# Minibinder variants against dephospho-CoA kinase

The target is dephospho-CoA kinase: MISLQSFGKKPFKIALIGKTRSGKDSVAEILYELGFPIQRIAFGDAMKEMFHLANPNVPRSPKPIQEYIRYGTAMREKDPEVFVRPTMSKLWFEQALDKGNDRTRSYVFTDVRQPNELEAVKEAGFKIVRVFAAEEVRVARMLANGESVSKEILEAHTEKYMDDYQEDYLLVNNWARDELRRQVVELVYKLIEEEG

Starting minibinder: MKLKKTSEEIIKILEKMIEAYENKDPKAEIELGGERYVYEPKTGKLFVIDKDGNVKEISDLFIVQIENYAPELLELFKKLVEARRSR

Computed backbone of the complex, before any changes:
């Protein structure tokens, strides 16, 4: 088994795309378990903060999924950059803290779903990684989690632009977590070699 | 605890954060409306402490509010931080 501590000094920047229950959060978890100092960043976090500031009586748990969708849609209609700006400022602050504390972290965007989000992370130098899982695998994961399964849920947050976008790297999450882990290790090797 | 800030309050907090970098202070504090705001430059964390002593970290919430009310001051803050750390 290759020691992954030899990788921990070279940071990488990746942005994950993929359909619901494809396993994007698992990729970030695996990177953390492998010993990488990871900072996760999500465009949805800015939306949730703005939503609850405007709606202080709505609890965060249980997650108000439909209210988040309606709010996010309405706000993007007014200003397509409304969540992008604060999210990219968050990235800037985290990177500034790294420099100020002589700390090196890798960065992972876990929820890129809009064309302008994709363009923002590309402009910030992130590699685009698609996490793919077959529909039947995603359905099985939803059912195992007690979630509803419908065509609308399976295709939520998916647009033709994102589906047709050519990723820099592909991870296939159709099997056990150990297979995803093997692919993530291989991905890190590629990311580090390209920067070398 | 008042989490939504007026634009004037946001500007005052941000100016205090800028002063912390200029003076190389380990912490910056300002009291607004009976609550204390504490910024730690080393961690980048901003806290609010109410009259009862309850503490909440508000760093991410504050970023969202700055982008809405004082984006030009945020850009100035970023430049000051970069200038300090490139010395």
């Amino acid at each position: 088994m290759i020691s992954l501590q030899s990788f921990g000094k070279k940071p990488f920047k990746i942005a994950l795309i993929g359909k619901t229950r494809s396993g994007k959060d698992s990729v970030a978890e695996i990177l953390y378990e492998l010993g990488f100092p990871i900072q996760r960043i999500a465009f949805g976090d800015a939306m949730k903060e703005m939503f609850h500031l405007a709606n202080p009586n709505v609890p965060r748990s249980p997650k108000p999924i439909q209210e988040y969708i309606r709010y996010g849609t309405a706000m993007r209609e007014k200003d397509p950059e409304v969540f992008v700006r604060p999210t990219m400022s968050k990235l800037w602050f985290e990177q500034a803290l790294d420099k100020g504390n002589d700390r090196t972290r890798s960065y992972v965007f876990t929820d890129v779903r809009q064309p302008n989000e994709l363009e923002a992370v590309k402009e910030a130098g992130f590699k685009i990684v698609r996490v793919f899982a077959a529909e039947e695998v995603r359905v099985a994961r939803m059912l195992a989690n007690g979630e509803s399964v419908s065509k609308e849920i399976l295709e939520a947050h998916t647009e033709k632009y994102m589906d047709d976008y050519q990723e820099d790297y592909l991870l296939v999450n159709n099997w056990a977590r150990d297979e995803l882990r093997r692919q993530v290790v291989e991905l890190v090797y590629k990311l580090i070699e390209e920067e070398g | 605890m008042k989490l939504k800030k007026t634009s004037e309050e946001i500007i005052k907090i941000l100016e205090k954060m800028i002063e912390a970098y200029e003076n190389k202070d380990p912490k910056a504090e300002i009291e607004l409306g009976g609550e204390r705001y504490v910024y730690e430059p080393k961690t980048g964390k901003l806290f609010v402490i109410d009259k009862d002593g309850n503490v909440k970290e508000i760093s991410d919430l504050f970023i969202v509010q700055i982008e809405n009310y004082a984006p030009e001051l945020l850009e100035l803050f970023k430049k000051l931080v970069e200038a300090r750390r490139s010395r």

All structures and outcomes here are computed predictions, and none has been verified by measurement.

## Round 1: R85A

Binder Arg85, in helix 3, hydrogen-bonds to the backbone of target Ala96 and rests against Gly100. Following R85A, predicted affinity increases relative to the start. The alanine contacts target Lys99 instead, so a small neutral residue may suit this positive neighbor better. The mutation is kept.

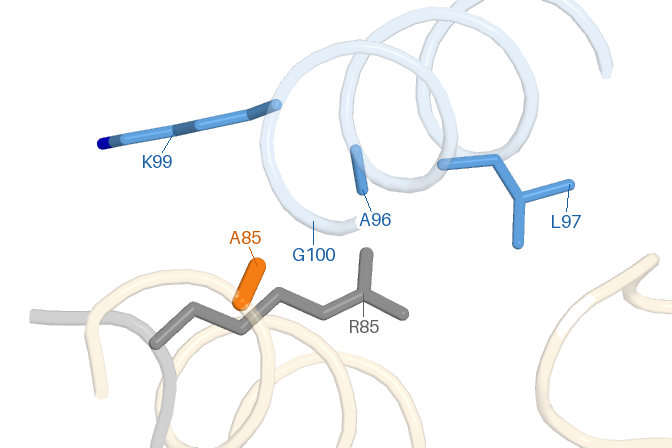
R85A, with the old side chain in gray, the new one in orange, and target Ala96, Leu97, Lys99 and Gly100 in blue. The close-ups each come from a single predicted structure, whose polar contacts are dashed; the text goes by what most predictions agree on, which may be fewer bonds.

## Round 2: I63E/V64Y

In binder helix 2, Ile63 touches target Pro86 and Lys90, while Val64 sits against target Ala46, Met50 and Pro86. I63E/V64Y is predicted to strongly disfavor binding and is dropped. No reliable bound arrangement emerges. Burying a charge or crowding in a ring could each be responsible.

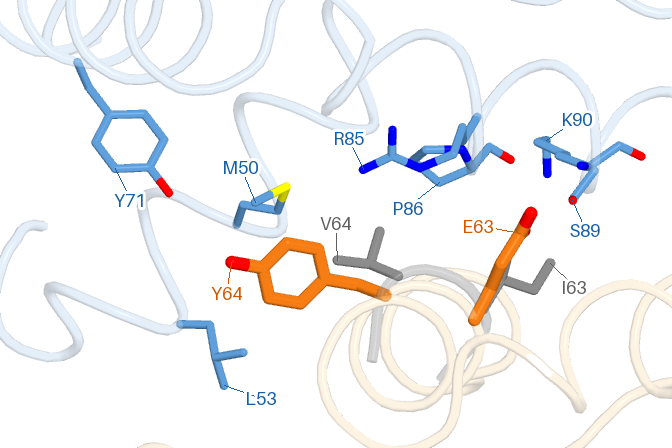
I63E/V64Y laid onto the earlier design's pose, near target Met50, Pro86 and Lys90.

## Round 3: L61S

Binder Leu61, in helix 2, leans on target Leu53. The L61S variant's modelled grip is tighter than before, making it the best design so far. Serine still touches Leu53, binder Val64 gains contact with target Glu49, and binder Lys56 no longer sits near the like charge of target Arg60. The smaller residue may let the binder settle more comfortably.

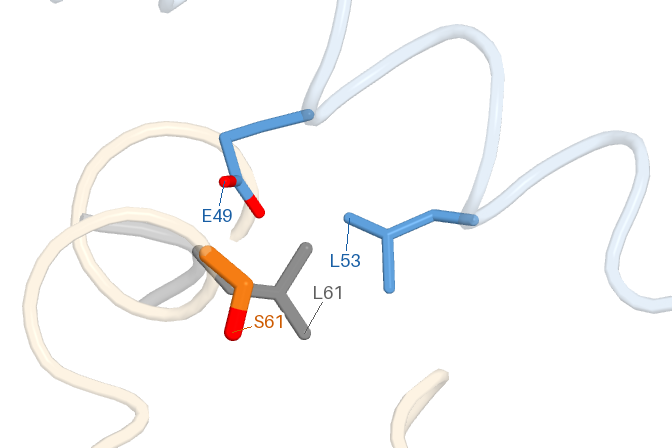
L61S beside target Glu49 and Leu53.

## Round 4: E67Y

Binder Glu67, in helix 2, lies against target Arg85 and Pro86 and hydrogen-bonds to Ser89. After E67Y, predicted affinity falls sharply against the best design so far, so glutamate stays. The variant cannot be placed with confidence. A bulky neutral ring is probably a poor substitute for a carboxylate between a hydroxyl and a positive charge.

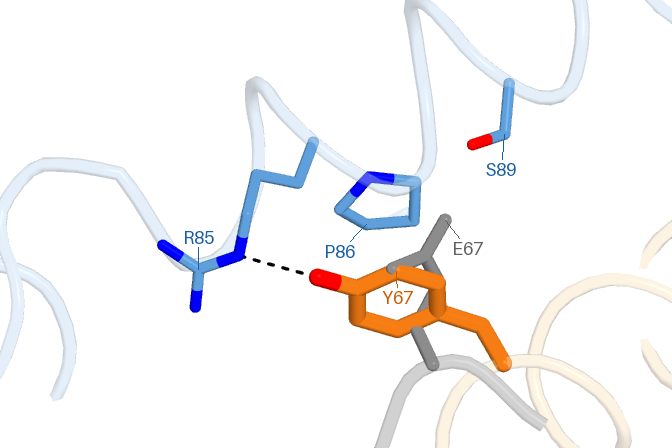
E67Y with target Arg85, Pro86 and Ser89.

## Round 5: D60S

Binder Asp60, in helix 2, touches target Glu49 and forms a salt bridge with target Lys90. D60S strongly disfavors binding in the model and is discarded. The bound position becomes uncertain, plausibly because neutral serine cannot supply the charge pair that anchors this end of the helix.

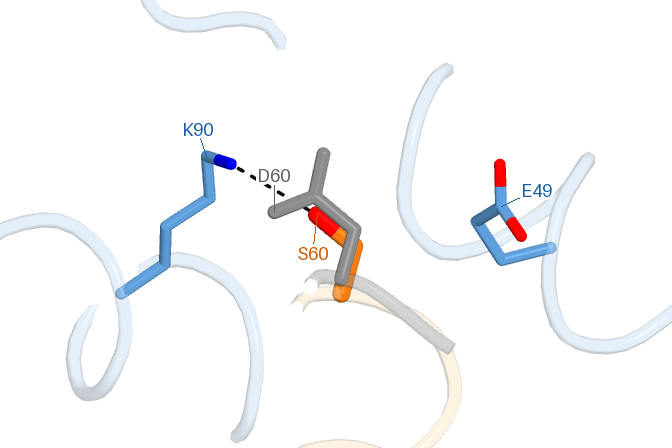
D60S next to target Glu49 and Lys90.

## Round 6: P41K/K78F

Binder Pro41, in a loop, grazes target Leu97. Binder Lys78, in helix 3, hydrogen-bonds to target Ser89 and lies along Trp92 and Phe93. The P41K/K78F variant's predicted grip is tighter, and both mutations carry forward.

Phe78 meets the same target residues without the hydrogen bond, while Lys41 remains peripheral. Binder Ile63 and Glu67 gain packing against target Phe93 and Ser89 respectively, though binder Leu74, Val81 and Glu82 lose contacts with the target's rings. Phenylalanine may suit this aromatic patch, but neither mutation is tested alone.

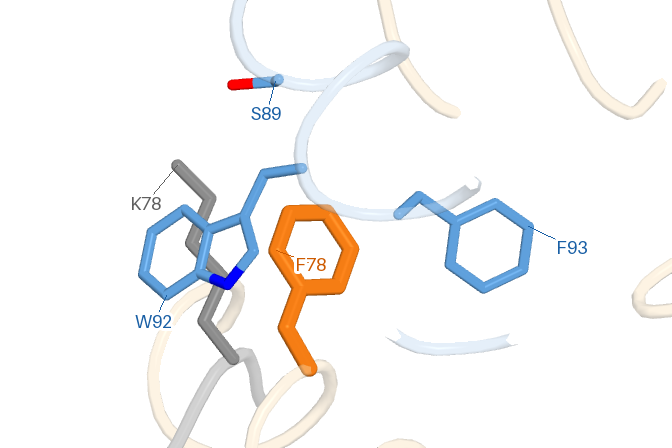
K78F against target Ser89, Trp92 and Phe93.

## Round 7: G44A/R84H

Binder Gly44, in strand 3, only brushes target Phe93 and Leu97, and binder Arg84, in helix 3, just reaches target Gly100. Following G44A/R84H, computed affinity decreases greatly, and neither is kept.

Ala44 now presses on target Leu97, His84 stays marginal, and binder Glu67 loses its packing against target Ser89. The added methyl might wedge the surfaces apart, but these modest changes do not clearly explain so large a loss.

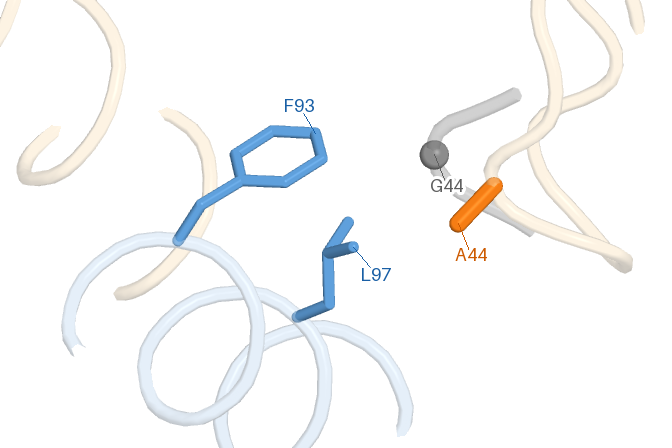
G44A near target Phe93 and Leu97.

## Round 8: K5L/R84I

Binder Lys5, in a loop, has no consistent target contact, and binder Arg84 still only skims target Gly100. K5L/R84I is predicted to strongly favor binding, giving a new best design so far.

Ile84 nestles against target Phe93, Ala96 and Leu97, while Leu5 finds no regular partner. Binder Tyr39 also reaches target Phe93, and binder Asn68 hydrogen-bonds to the backbone of target Val82, although binder Asp60 nears the like-charged target Asp45. Covering the hydrophobic patch is the likeliest benefit, but this round cannot separate the two mutations.

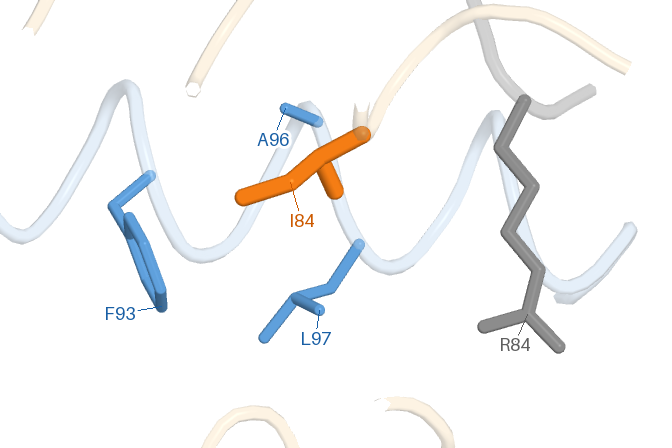
R84I with target Phe93, Ala96 and Leu97, the old binder laid onto the new pose.

## Round 9: I84M

Binder Ile84 covers target Phe93, Ala96 and Leu97. The I84M variant's modelled grip is about as tight as before, so isoleucine stays. Methionine covers the same patch, and binder Arg87 picks up target Asp102. The site seems to accept more than one hydrophobic shape.

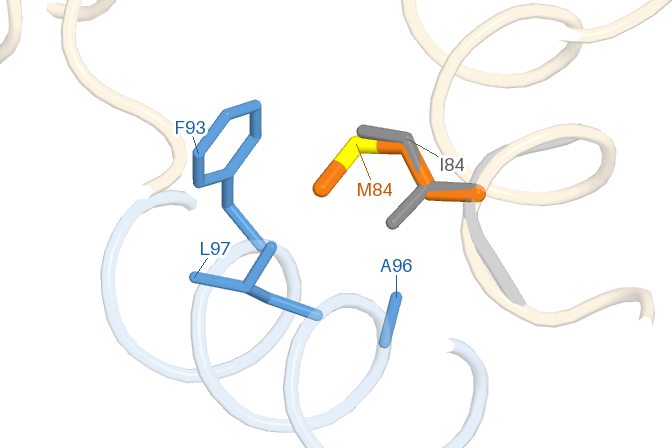
I84M against target Phe93, Ala96 and Leu97.

## Round 10: Q65M/E67D

In helix 2, binder Gln65 touches target Leu53, and binder Glu67 contacts target Arg85, Pro86 and Ser89. With Q65M/E67D, predicted affinity decreases, and the pair is set aside.

Met65 still meets target Leu53. Asp67 keeps the hydrogen bond to target Ser89 but loses the packing there, and target Met50 trades binder Tyr69 for Asn68. Aspartate may be too short for a snug fit, though the methionine could also contribute.

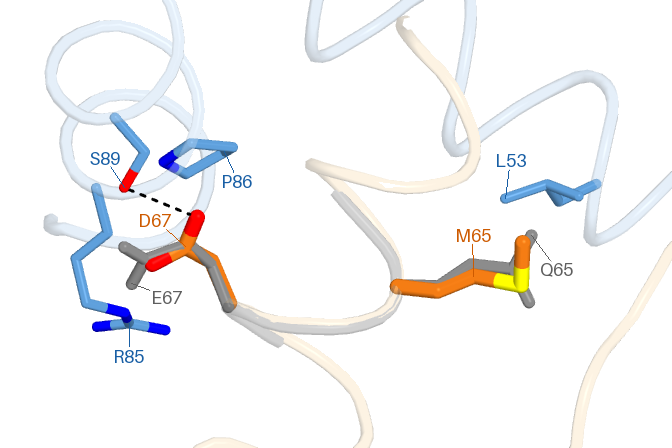
Q65M/E67D with target Leu53, Arg85, Pro86 and Ser89.

## Round 11: A85L

Binder Ala85 now touches target Ala96 and Lys99. A85L has a roughly neutral influence on predicted binding, so alanine is retained. Leucine keeps the same partners, binder Lys42 adds a backbone hydrogen bond to target Arg103, and binder Leu80 reaches target Phe93. Extra bulk appears tolerated here without paying off.

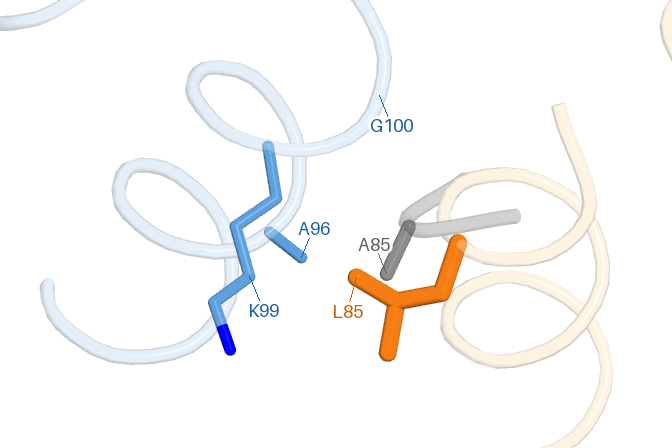
A85L beside target Ala96, Lys99 and Gly100.

## Round 12: I63F

Binder Ile63 fits among target Pro86, Lys90 and Phe93. The I63F variant's predicted grip is looser than before, and it is dropped. The ring retains only Phe93, and binder Asp60 loses its packing against target Lys90. This site probably demands a compact shape as well as hydrophobicity.

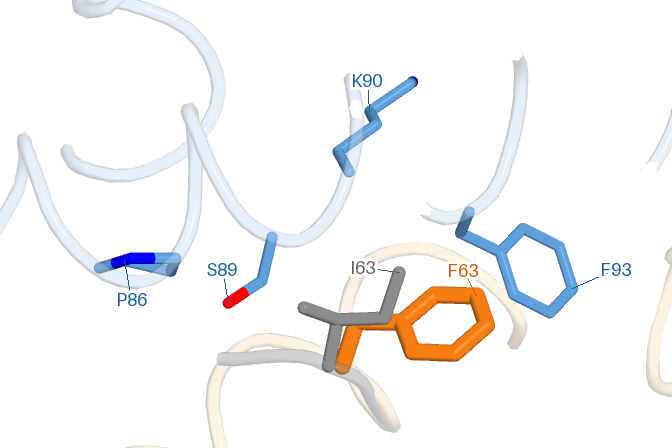
I63F among target Pro86, Ser89, Lys90 and Phe93.

## Round 13: E67K

Binder Glu67 hydrogen-bonds to target Ser89, alongside target Arg85 and Pro86. Following E67K, computed affinity drops steeply, so glutamate stays. The model finds no dependable complex. A positive charge beside target Arg85 is probably repelled, and lysine cannot accept a hydrogen bond as glutamate does.

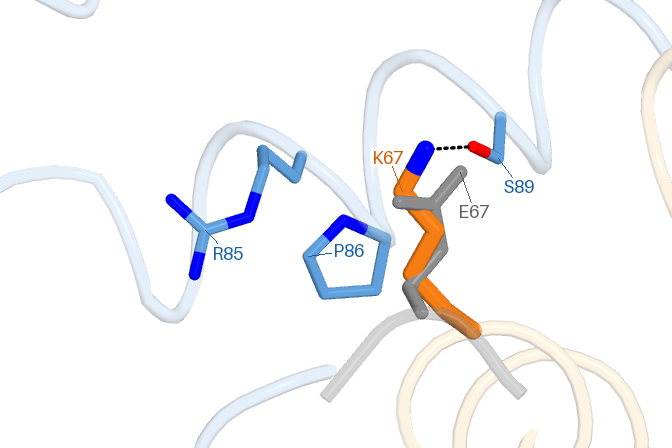
E67K near target Arg85, Pro86 and Ser89.

## Round 14: I84N

Binder Ile84 rests on target Phe93, Ala96 and Leu97. I84N is predicted to disfavor binding and is not kept. Asparagine leaves that patch to hydrogen-bond with the backbone of target Gly100, and binder Asn68 loses its hydrogen bonds to target Val82 and Arg85. Together with I84M, this suggests that position 84 contributes through hydrophobic packing.

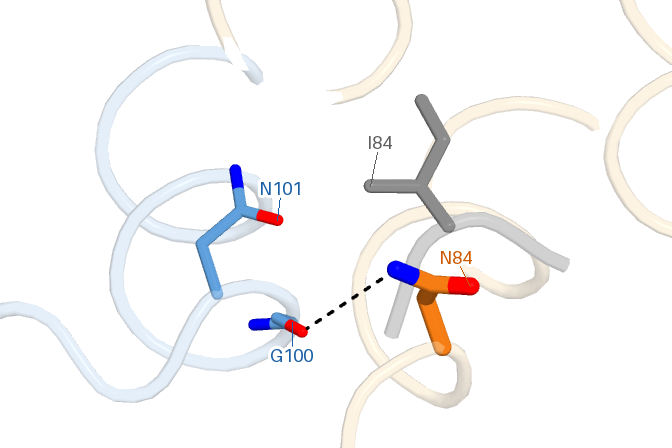
I84N with target Gly100 and Asn101, the old binder laid onto the new pose.

## Round 15: K42D/I63D

Binder Lys42, in a loop, makes a backbone hydrogen bond to target Asn101, and binder Ile63 contacts target Pro86, Lys90 and Phe93. The K42D/I63D variant's modelled grip is far looser, and it is discarded. No trustworthy placement results. As with I63E, an acid in a largely nonpolar site is a reasonable suspect, but both come with a second mutation.

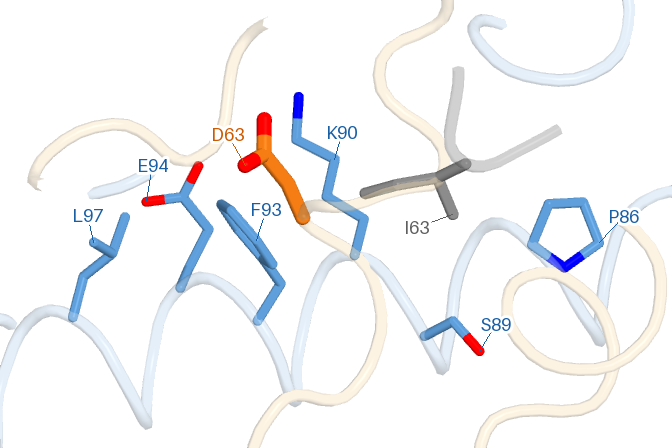
I63D laid onto the earlier design's pose, near target Pro86, Lys90, Phe93 and Glu94.

## The best design and what the target wants

The best design overall comes from round 8. It carries K5L/P41K/L61S/K78F/R84I/R85A and is predicted to bind far better than the start.

Final sequence: MKLKLTSEEIIKILEKMIEAYENKDPKAEIELGGERYVYEKKTGKLFVIDKDGNVKEISDSFIVQIENYAPELLELFFKLVEAIASR

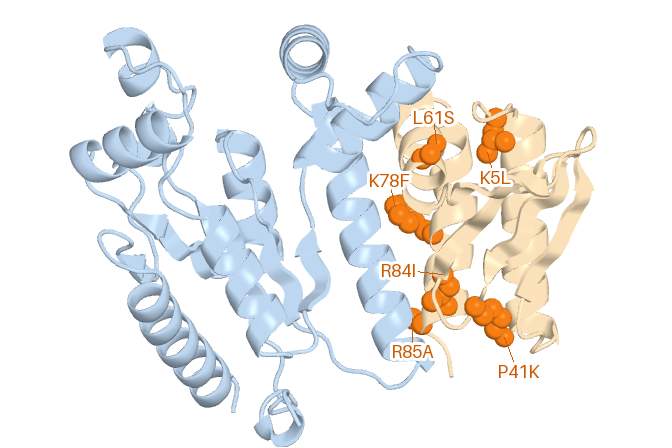
The whole final complex, with the target in pale blue, the binder in pale orange, and side chains that differ from the start as orange spheres.

The predictions favor an interface carried by binder helices 2 and 3. In helix 2, that means Asp60 paired with target Lys90, compact hydrophobic Ile63 and Val64 around target Pro86, and Glu67 reaching target Ser89. In helix 3, they favor isoleucine or methionine at 84 over target Phe93, Ala96 and Leu97, with alanine or leucine at 85.

Serine is preferred to leucine at binder position 61. Binder Phe78 is less certain, since it arrives with another mutation and has no steady target contact in the final model.

On the binder, the predictions argue against serine at 60, phenylalanine at 63, tyrosine or lysine at 67, and asparagine at 84. Acids at 63, tyrosine at 64, aspartate at 67 and alanine at 44 also deserve caution, though each is seen only in a double mutant.